Substitutions in a minibinder against a bacterial acetyltransferase

The target was a bacterial acetyltransferase: MISVTQADLHNPDDGQAILTLLDEYARDPMGGGAPLDPAVRARLIDELAKRPTARVLIARDEAGPAGLAITFEGFSTFAGKPLLNLHDFMVSARCRGQGVGLRLLAALDELARSLGCCKLTLEVLEGNEAARRLYRKAGYEGYALQAEHGQAHFWQKKLEA

The starting binder was: GSYKYTKEDLKDRVGVLSESGPGRVLFEVLADKSLSDEEKEKRILDAAKELAEKRGLSEEEYQDMVERLKAYFKAWKEAR

In silico complex, binder last:
């Protein structure tokens, strides 16, 4: 049986579940191909807890943590309403093919509606066919205004530490 | 340990959200048709070594990282 709960970032069990799942994802070539940085592991839960916009869902089965969704609340200025950006989303390799991903995304819908959000957003690489298929099944779609204008792109500017 | 990646795993070309790490290098070199398989593997393993040195990874962590990357690359070559 799969359960999904909103994490309490002051609960050590929830904090450990988040770190375990992120480390699993990071070690997979799909998620980075390297262990989660020890400096990040040491401070991440505290940093998330300081951010009122951070909201985390954890899926569990009888054997333990099964999946993770880390979101940050944003705002749609033209709608005048909040939104949730799904920043990290993963299902443990142990639990693939059991519907955990859809369960997490459905719980995210419920959370977003309870907060009065007008939409959910995420980034997904064009080559990630499995994730794109799952997201489309959950009602997500690509962000393009018109085909002749091209697809929206996510750009970054690195700032020196 | 031993790691195996299926054809379904290979179709999942998850973009690396991390801005560093050998997984990012992996996806970059797999897309580069100008590189031989030997050149691709070398770049992937060089990235793993560089990260291991930069972060002071234990030998066990380094070997696990290398093993996963090699297994993924082997599966990719076989699926072509």

All the structures and binding outcomes below came from computation, and none was measured.

The first mutant put serine in place of Tyr5, and predicted binding went down relative to the starting design, which served as the template. Tyr5, in a binder loop, had rested against the target's Pro29, and the mutant could not be placed reliably on the target. Aromatic rings stack well on proline, and serine was probably too small to cover it.

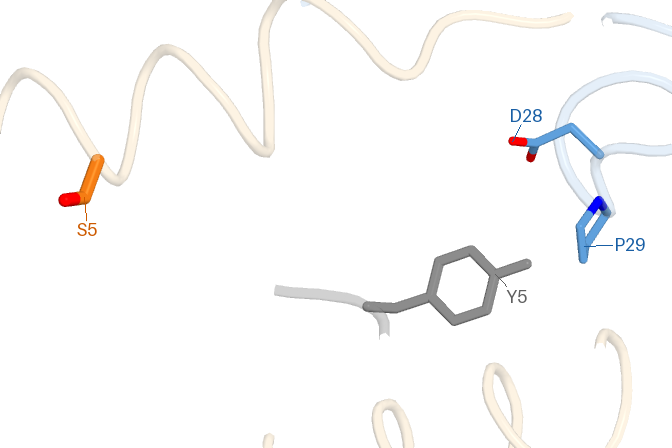
Serine in place of binder Tyr5 near target Asp28 and Pro29, with the old side chain gray, the new one orange and the target's residues blue, as in all the close-ups. These views use one predicted model apiece and draw its polar contacts as dashes; some don't hold up in repeat predictions, and the text doesn't count them.

With leucine in place of Arg68, the mutant was predicted to perform worse than the template. From the binder's fourth helix, Arg68 had lain against the target's Arg27 and Pro29. No dependable binding mode emerged with leucine, which may have lacked the reach or polar tip that this spot needed.

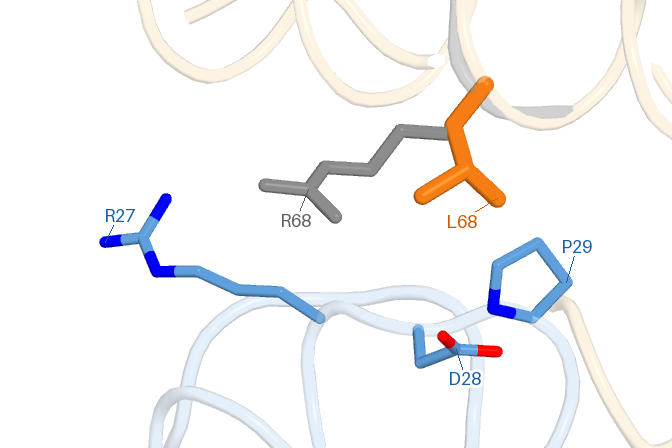
Leucine in place of binder Arg68, near target Arg27, Asp28 and Pro29.

Serine in place of Gly15, together with leucine in place of Arg68, gave a looser predicted grip. The binder's loop residue Gly15 had only grazed the target's Tyr25, Met30, Leu125 and Asn128, and the mutant's placement was uncertain. The leucine had already hurt on its own, so this said little about the serine.

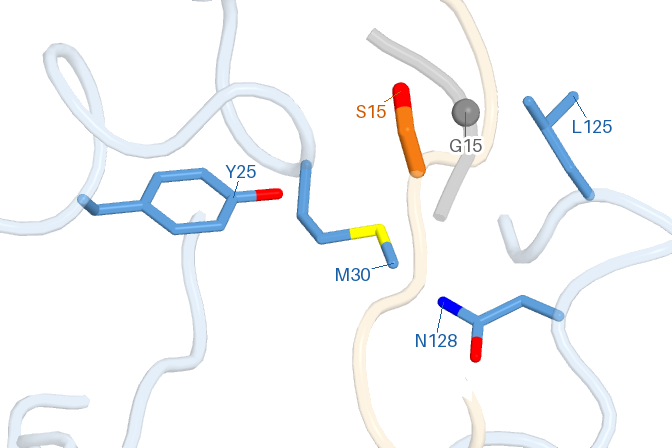
Serine in place of binder Gly15, near target Tyr25, Met30, Leu125 and Asn128.

Glycine in place of Arg13 left a design expected to bind much like the template, which was retained. This binder loop position gave up a backbone hydrogen bond with the target's Gly127 and merely brushed Met30, Arg96, Ala130 and Ala131. As the binder shifted, its Asp64 lost a salt bridge to target Arg27, but its Lys11 met target Arg133 and its Val14 met target Phe89 and Met90. The changes may have cancelled out.

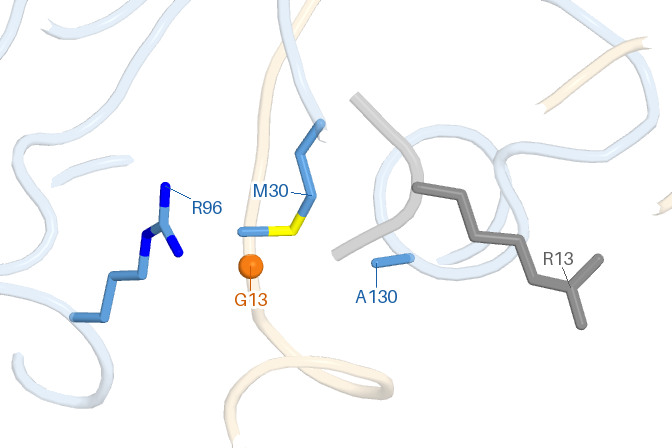
Glycine in place of binder Arg13, near target Met30, Arg96 and Ala130.

The next mutant had histidine in place of Lys11, methionine in place of Val14 and leucine in place of Tyr72, and the computed verdict was a loss. The binder's Lys11 had hardly engaged the target, but its Val14 had touched target Met30, and its Tyr72 had covered target Pro29 and Met30. Disturbing that nonpolar patch was a plausible cause, though without a trustworthy complex no single substitution could be blamed.

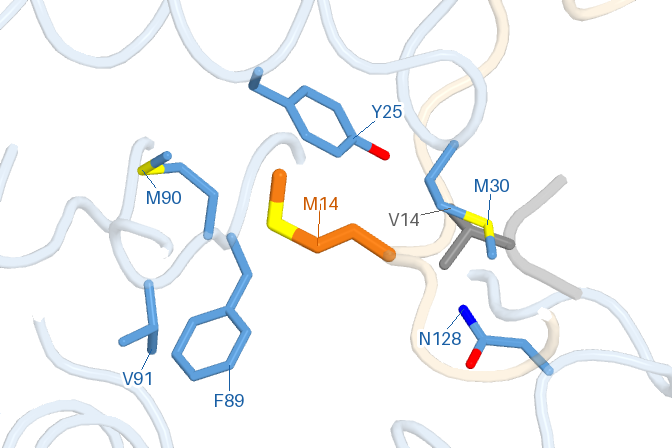
Methionine in place of binder Val14, near target Tyr25, Met30, Phe89, Met90, Val91 and Asn128.

Glutamine in place of Phe27 enhanced predicted affinity, and this mutant became the template. Both side chains, on the binder's second helix, leaned against the target's Met30, so the contacts did not explain the gain. Glutamine can lie along a nonpolar neighbor while offering hydrogen bonds at its tip, which may have suited a site bordered by exposed backbone.

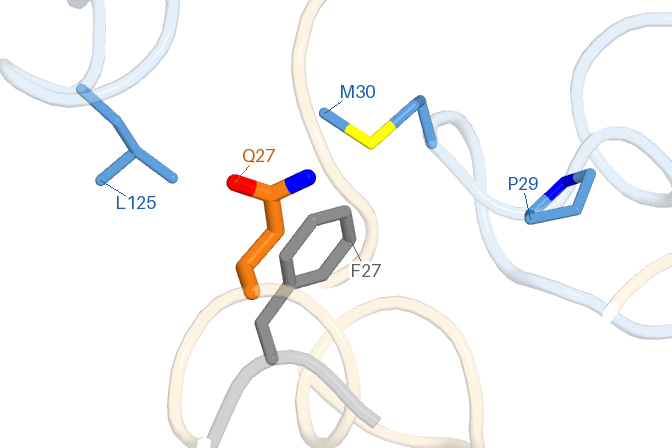
Glutamine in place of binder Phe27, near target Pro29, Met30 and Leu125.

With isoleucine in place of Val16 and aspartate in place of Glu19, predicted binding stayed about level, and neither was kept. In the binder's loop, position 16 held its backbone hydrogen bond to target Tyr25 but lost contact with target His87 and Asp88. Position 19 went from skimming target Gln156 to having no stable partner. Both substitutions were conservative, and the contacts lost apparently mattered little.

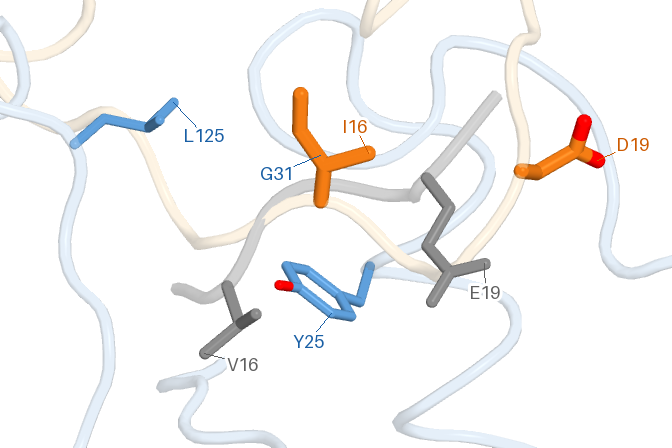
Isoleucine in place of binder Val16 and aspartate in place of Glu19, with target Tyr25, Gly31 and Leu125.

The mutant with asparagine in place of Leu69 performed worse than the template in the prediction. Leu69, on the binder's fourth helix, had sat against the target's Pro29, whereas asparagine made only glancing contact there. The binder shifted, gaining backbone hydrogen bonds from its Gly15 and Val16 but pulling its Pro22 and Gly23 off target Gly33 and Gly32. A polar amide was probably a poor match for the proline ring.

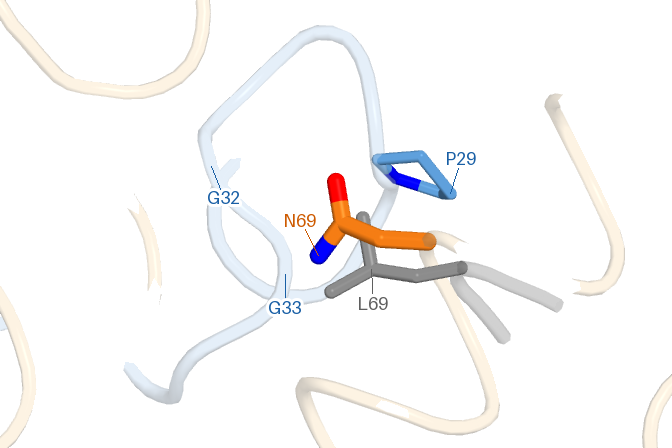
Asparagine in place of binder Leu69, near target Pro29, Gly32 and Gly33.

Phenylalanine in place of Arg13 loosened the modelled grip. In this template, the binder's Arg13 formed a salt bridge with target Asp28, although it also sat near the like charge of target Arg96. Phenylalanine instead settled against the target's Phe89, Met90, Ala131 and Leu134, and the binder moved, losing contacts along target Gly32 to Ala34. Since glycine had been tolerated earlier, the bulky ring's effect on positioning seemed a likelier cause than the missing charge.

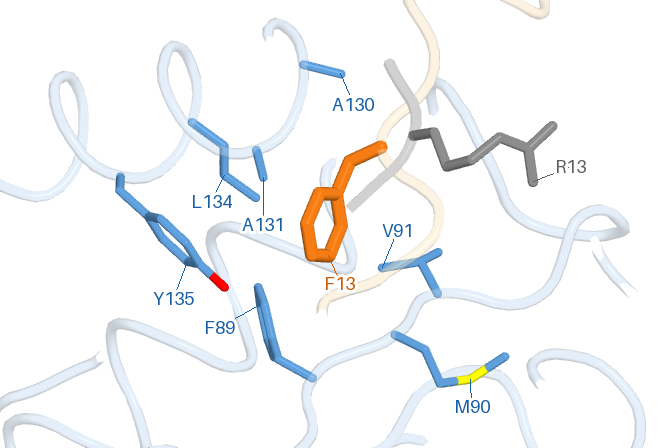
Phenylalanine in place of binder Arg13, among target Phe89, Met90, Val91, Ala130, Ala131, Leu134 and Tyr135.

Asparagine in place of Gly15, methionine in place of Arg55 and histidine in place of Tyr72 made a far weaker predicted binder, with no clear docking arrangement. The binder's Gly15 had shared a backbone hydrogen bond with target Phe89, its Arg55 had hydrogen-bonded to the backbone of target Pro35, and its Tyr72 had covered target Pro29 and Met30. Crowding at the glycine, a lost donor or poorer ring packing could each have contributed.

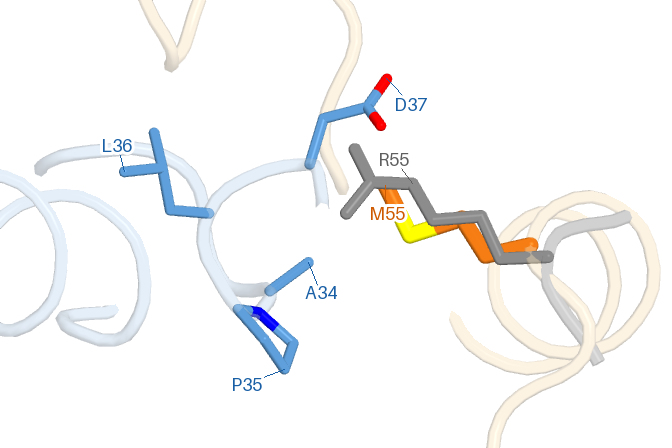
Methionine in place of binder Arg55, near target Ala34, Pro35, Leu36 and Asp37.

Another mutant combined asparagine in place of Arg13, aspartate in place of Glu19 and glutamate in place of Gly21. The computed verdict was a gain, and all three entered the template. The binder's Asn13 hydrogen-bonded to both Asp28 and Arg96 of the target, as a neutral amide can without arginine's charge repulsion. Its Asp19 hydrogen-bonded to target His87, and its Glu21, on the second helix, formed a salt bridge with target Lys158. The binder also shifted, releasing its Pro22 and Gly23 contacts. Better polar matching seemed a reasonable explanation, but no substitution was isolated.

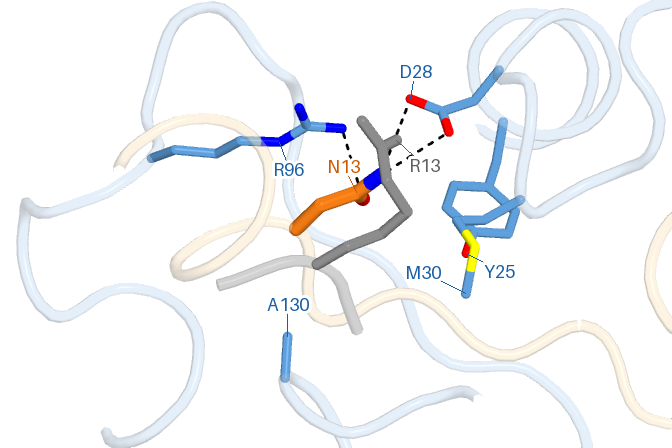
Asparagine in place of binder Arg13, near target Tyr25, Asp28, Met30, Arg96 and Ala130.

Phenylalanine in place of Leu30, with aspartate in place of Glu67, greatly enhanced predicted affinity, and both were carried forward. On the binder's second helix, Leu30 had scarcely reached target Met30, while Phe30 lay against target Gly127, where the absence of a side chain leaves room for a flat ring. The binder's Asn13 and Val14 also gained hydrogen bonds to target Tyr25 and Val91, respectively, though some other loop contacts were lost. Position 67 had no lasting target contact either way, making the ring the likelier, though unproven, contributor.

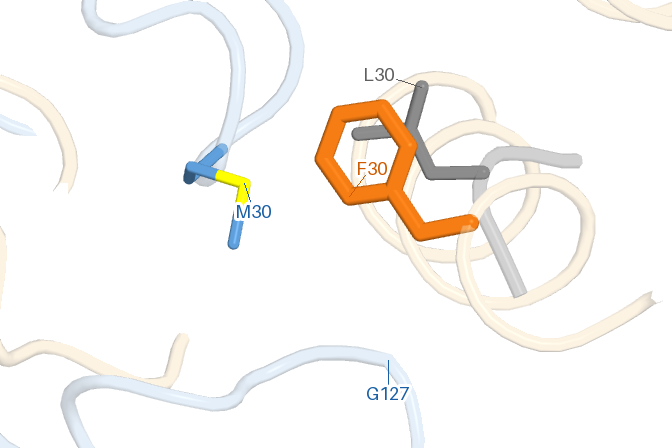
Phenylalanine in place of binder Leu30, near target Met30 and Gly127.

With aspartate in place of Glu61, predicted binding fell sharply. Glu61, on the binder's fourth helix, had no persistent target contact in this template. Aspartate formed a salt bridge with target Arg27 and touched target Pro35, but with the binder in a different orientation. The local contacts did not explain the drop, which may have reflected the loss of the wider arrangement.

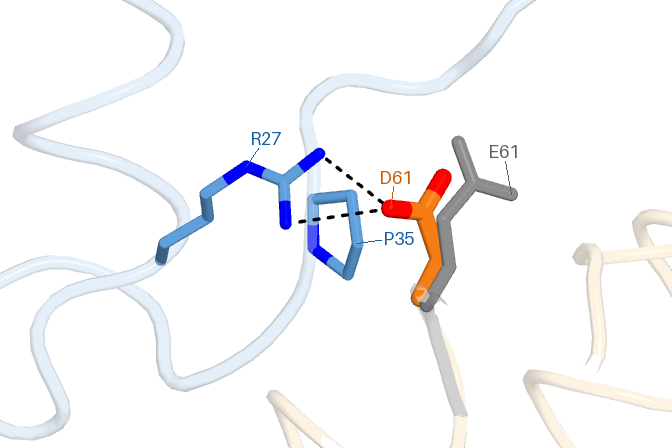
Aspartate in place of binder Glu61, near target Arg27 and Pro35.

A mutant with leucine in place of Tyr5, asparagine in place of Asp12 and methionine in place of Arg55 was predicted to perform far worse than the template. The binder's Leu5 no longer held target Pro29, while its Asn12 moved closer to target Arg96 and Gly97. On its third helix, Met55 touched target Ala34 but could reproduce neither arginine's hydrogen bond to the target's Pro35 backbone nor its salt bridge with Asp37. The losses at positions 5 and 55 were both plausible causes.

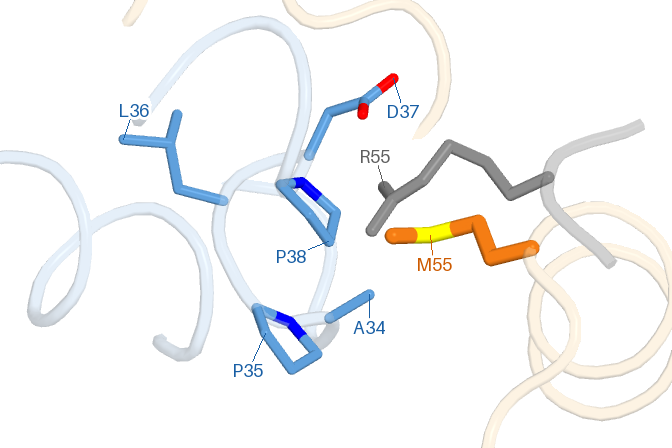
Methionine in place of binder Arg55, near target Ala34, Pro35, Leu36, Asp37 and Pro38.

Phenylalanine in place of Gln27 restored the original residue, and the predicted grip became far looser. The ring touched the same target residues as glutamine, namely Met30, Leu125, Gly127 and Asn128. However, it could not form the hydrogen bonds that glutamine made in this template, to the target's Met30 backbone and to Asn128. With packing partners unchanged, those bonds were the likeliest reason to prefer the amide.

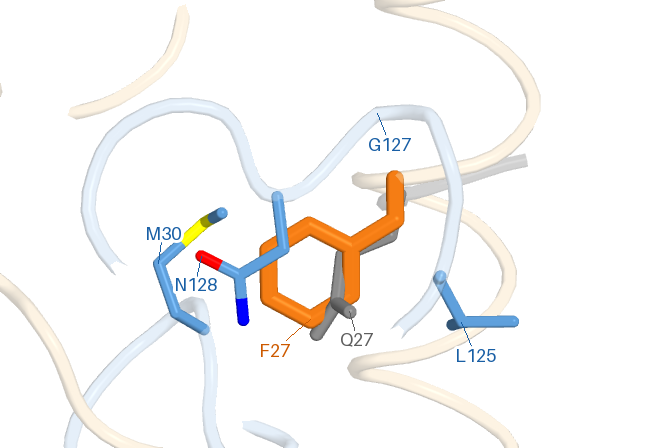
Phenylalanine in place of binder Gln27, near target Met30, Leu125, Gly127 and Asn128.

Phenylalanine in place of Leu17 and lysine in place of Leu26 produced a much weaker predicted binder that found no convincing position on the target. The binder's loop residue Leu17 had nestled among target Tyr25, Ala26, Gly31 and Asp88, and its helical Leu26 had pressed against target Pro29 and Met30. The ring may have been too large for the first site, or the charge unwelcome at the second.

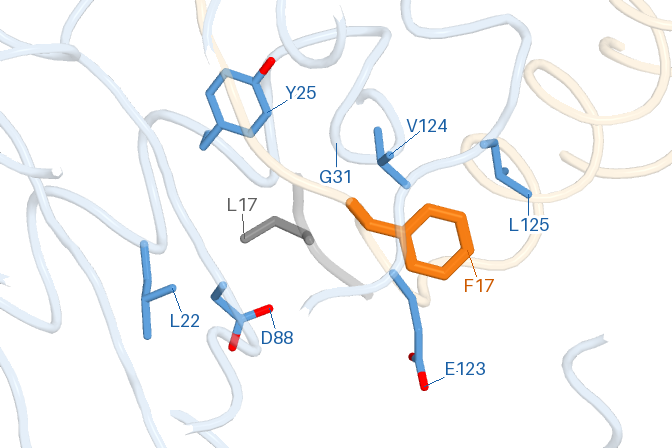
Phenylalanine in place of binder Leu17, near target Leu22, Tyr25, Gly31, Asp88, Glu123, Val124 and Leu125.

For alanine in place of Met65 with histidine in place of Leu69, the computed verdict was a loss. On the binder's fourth helix, alanine largely gave up methionine's contact with target Gly33, while histidine still touched target Pro29. Elsewhere, the binder's Asn13 let go of target Tyr25. Thinner nonpolar coverage of the target's loop could account for the result, though the two substitutions were not separated.

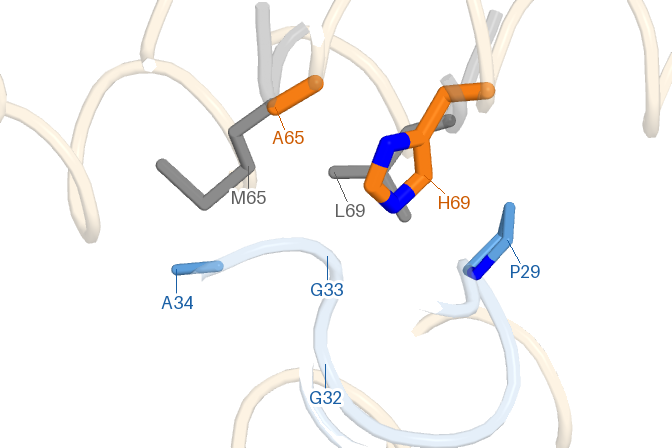
Histidine in place of binder Leu69 and alanine in place of Met65, near target Pro29, Gly32, Gly33 and Ala34.

Leucine in place of Arg68, now on the updated template, sharply reduced predicted affinity and again left the complex poorly defined. The binder's Arg68 had hydrogen-bonded to the backbone of target Arg27 and Gly33, despite lying near Arg27's positive charge. Leucine's side chain could not supply those bonds, which supported the idea that both length and a polar tip mattered here.

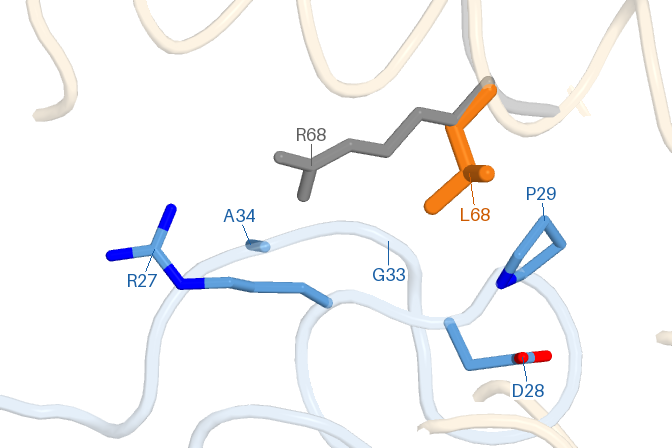
Leucine in place of binder Arg68, near target Arg27, Asp28, Pro29, Gly33 and Ala34.

The best design overall differed from the start by carrying Asn13, Asp19, Glu21, Gln27, Phe30 and Asp67. It was predicted to bind far better than the starting design, with a confidently modelled interface.

Its sequence was: GSYKYTKEDLKDNVGVLSDSEPGRVLQEVFADKSLSDEEKEKRILDAAKELAEKRGLSEEEYQDMVDRLKAYFKAWKEAR

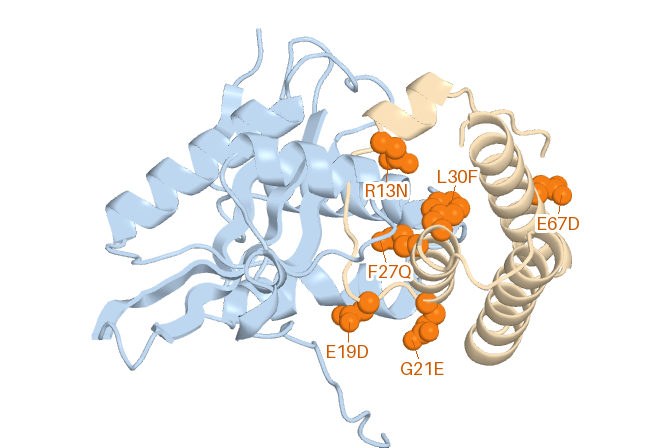
The whole final complex, with the target pale blue, the binder pale orange and the side chains that differ from the start as orange spheres.

Taken together, the predictions favored covering the target's Pro29 and Met30 with aromatic or aliphatic side chains, supplied by the binder's Tyr5, Leu26, Leu69 and Tyr72. Around that patch they favored long hydrogen-bond donors: binder Gln27 for the target's Met30 backbone and Asn128, binder Arg68 for its Arg27 and Gly33 backbone, and binder Arg55 for its Pro35 backbone and Asp37. Single substitutions supported positions 5, 27, 68 and 69 most directly.

With evidence only from combined mutants, the predictions also favored a neutral amide at binder position 13 for target Asp28 and Arg96, an acid at 21 for target Lys158, and an aromatic ring at 30 over target Gly127. The binder's loop from Val14 to Ser18 contributed backbone hydrogen bonds and was best left with Gly15 and Leu17 intact. Asp19 and Asp67 had no notable contacts in the final model.

The predictions argued against small or polar replacements over the target's Pro29, nonpolar replacements for the binder's hydrogen-bond donors, a bulky ring at binder position 13 and aspartate at 61. They also gave no reason to value a new contact for its own sake, since those last two substitutions each made new contacts while moving the binder and weakening its predicted binding.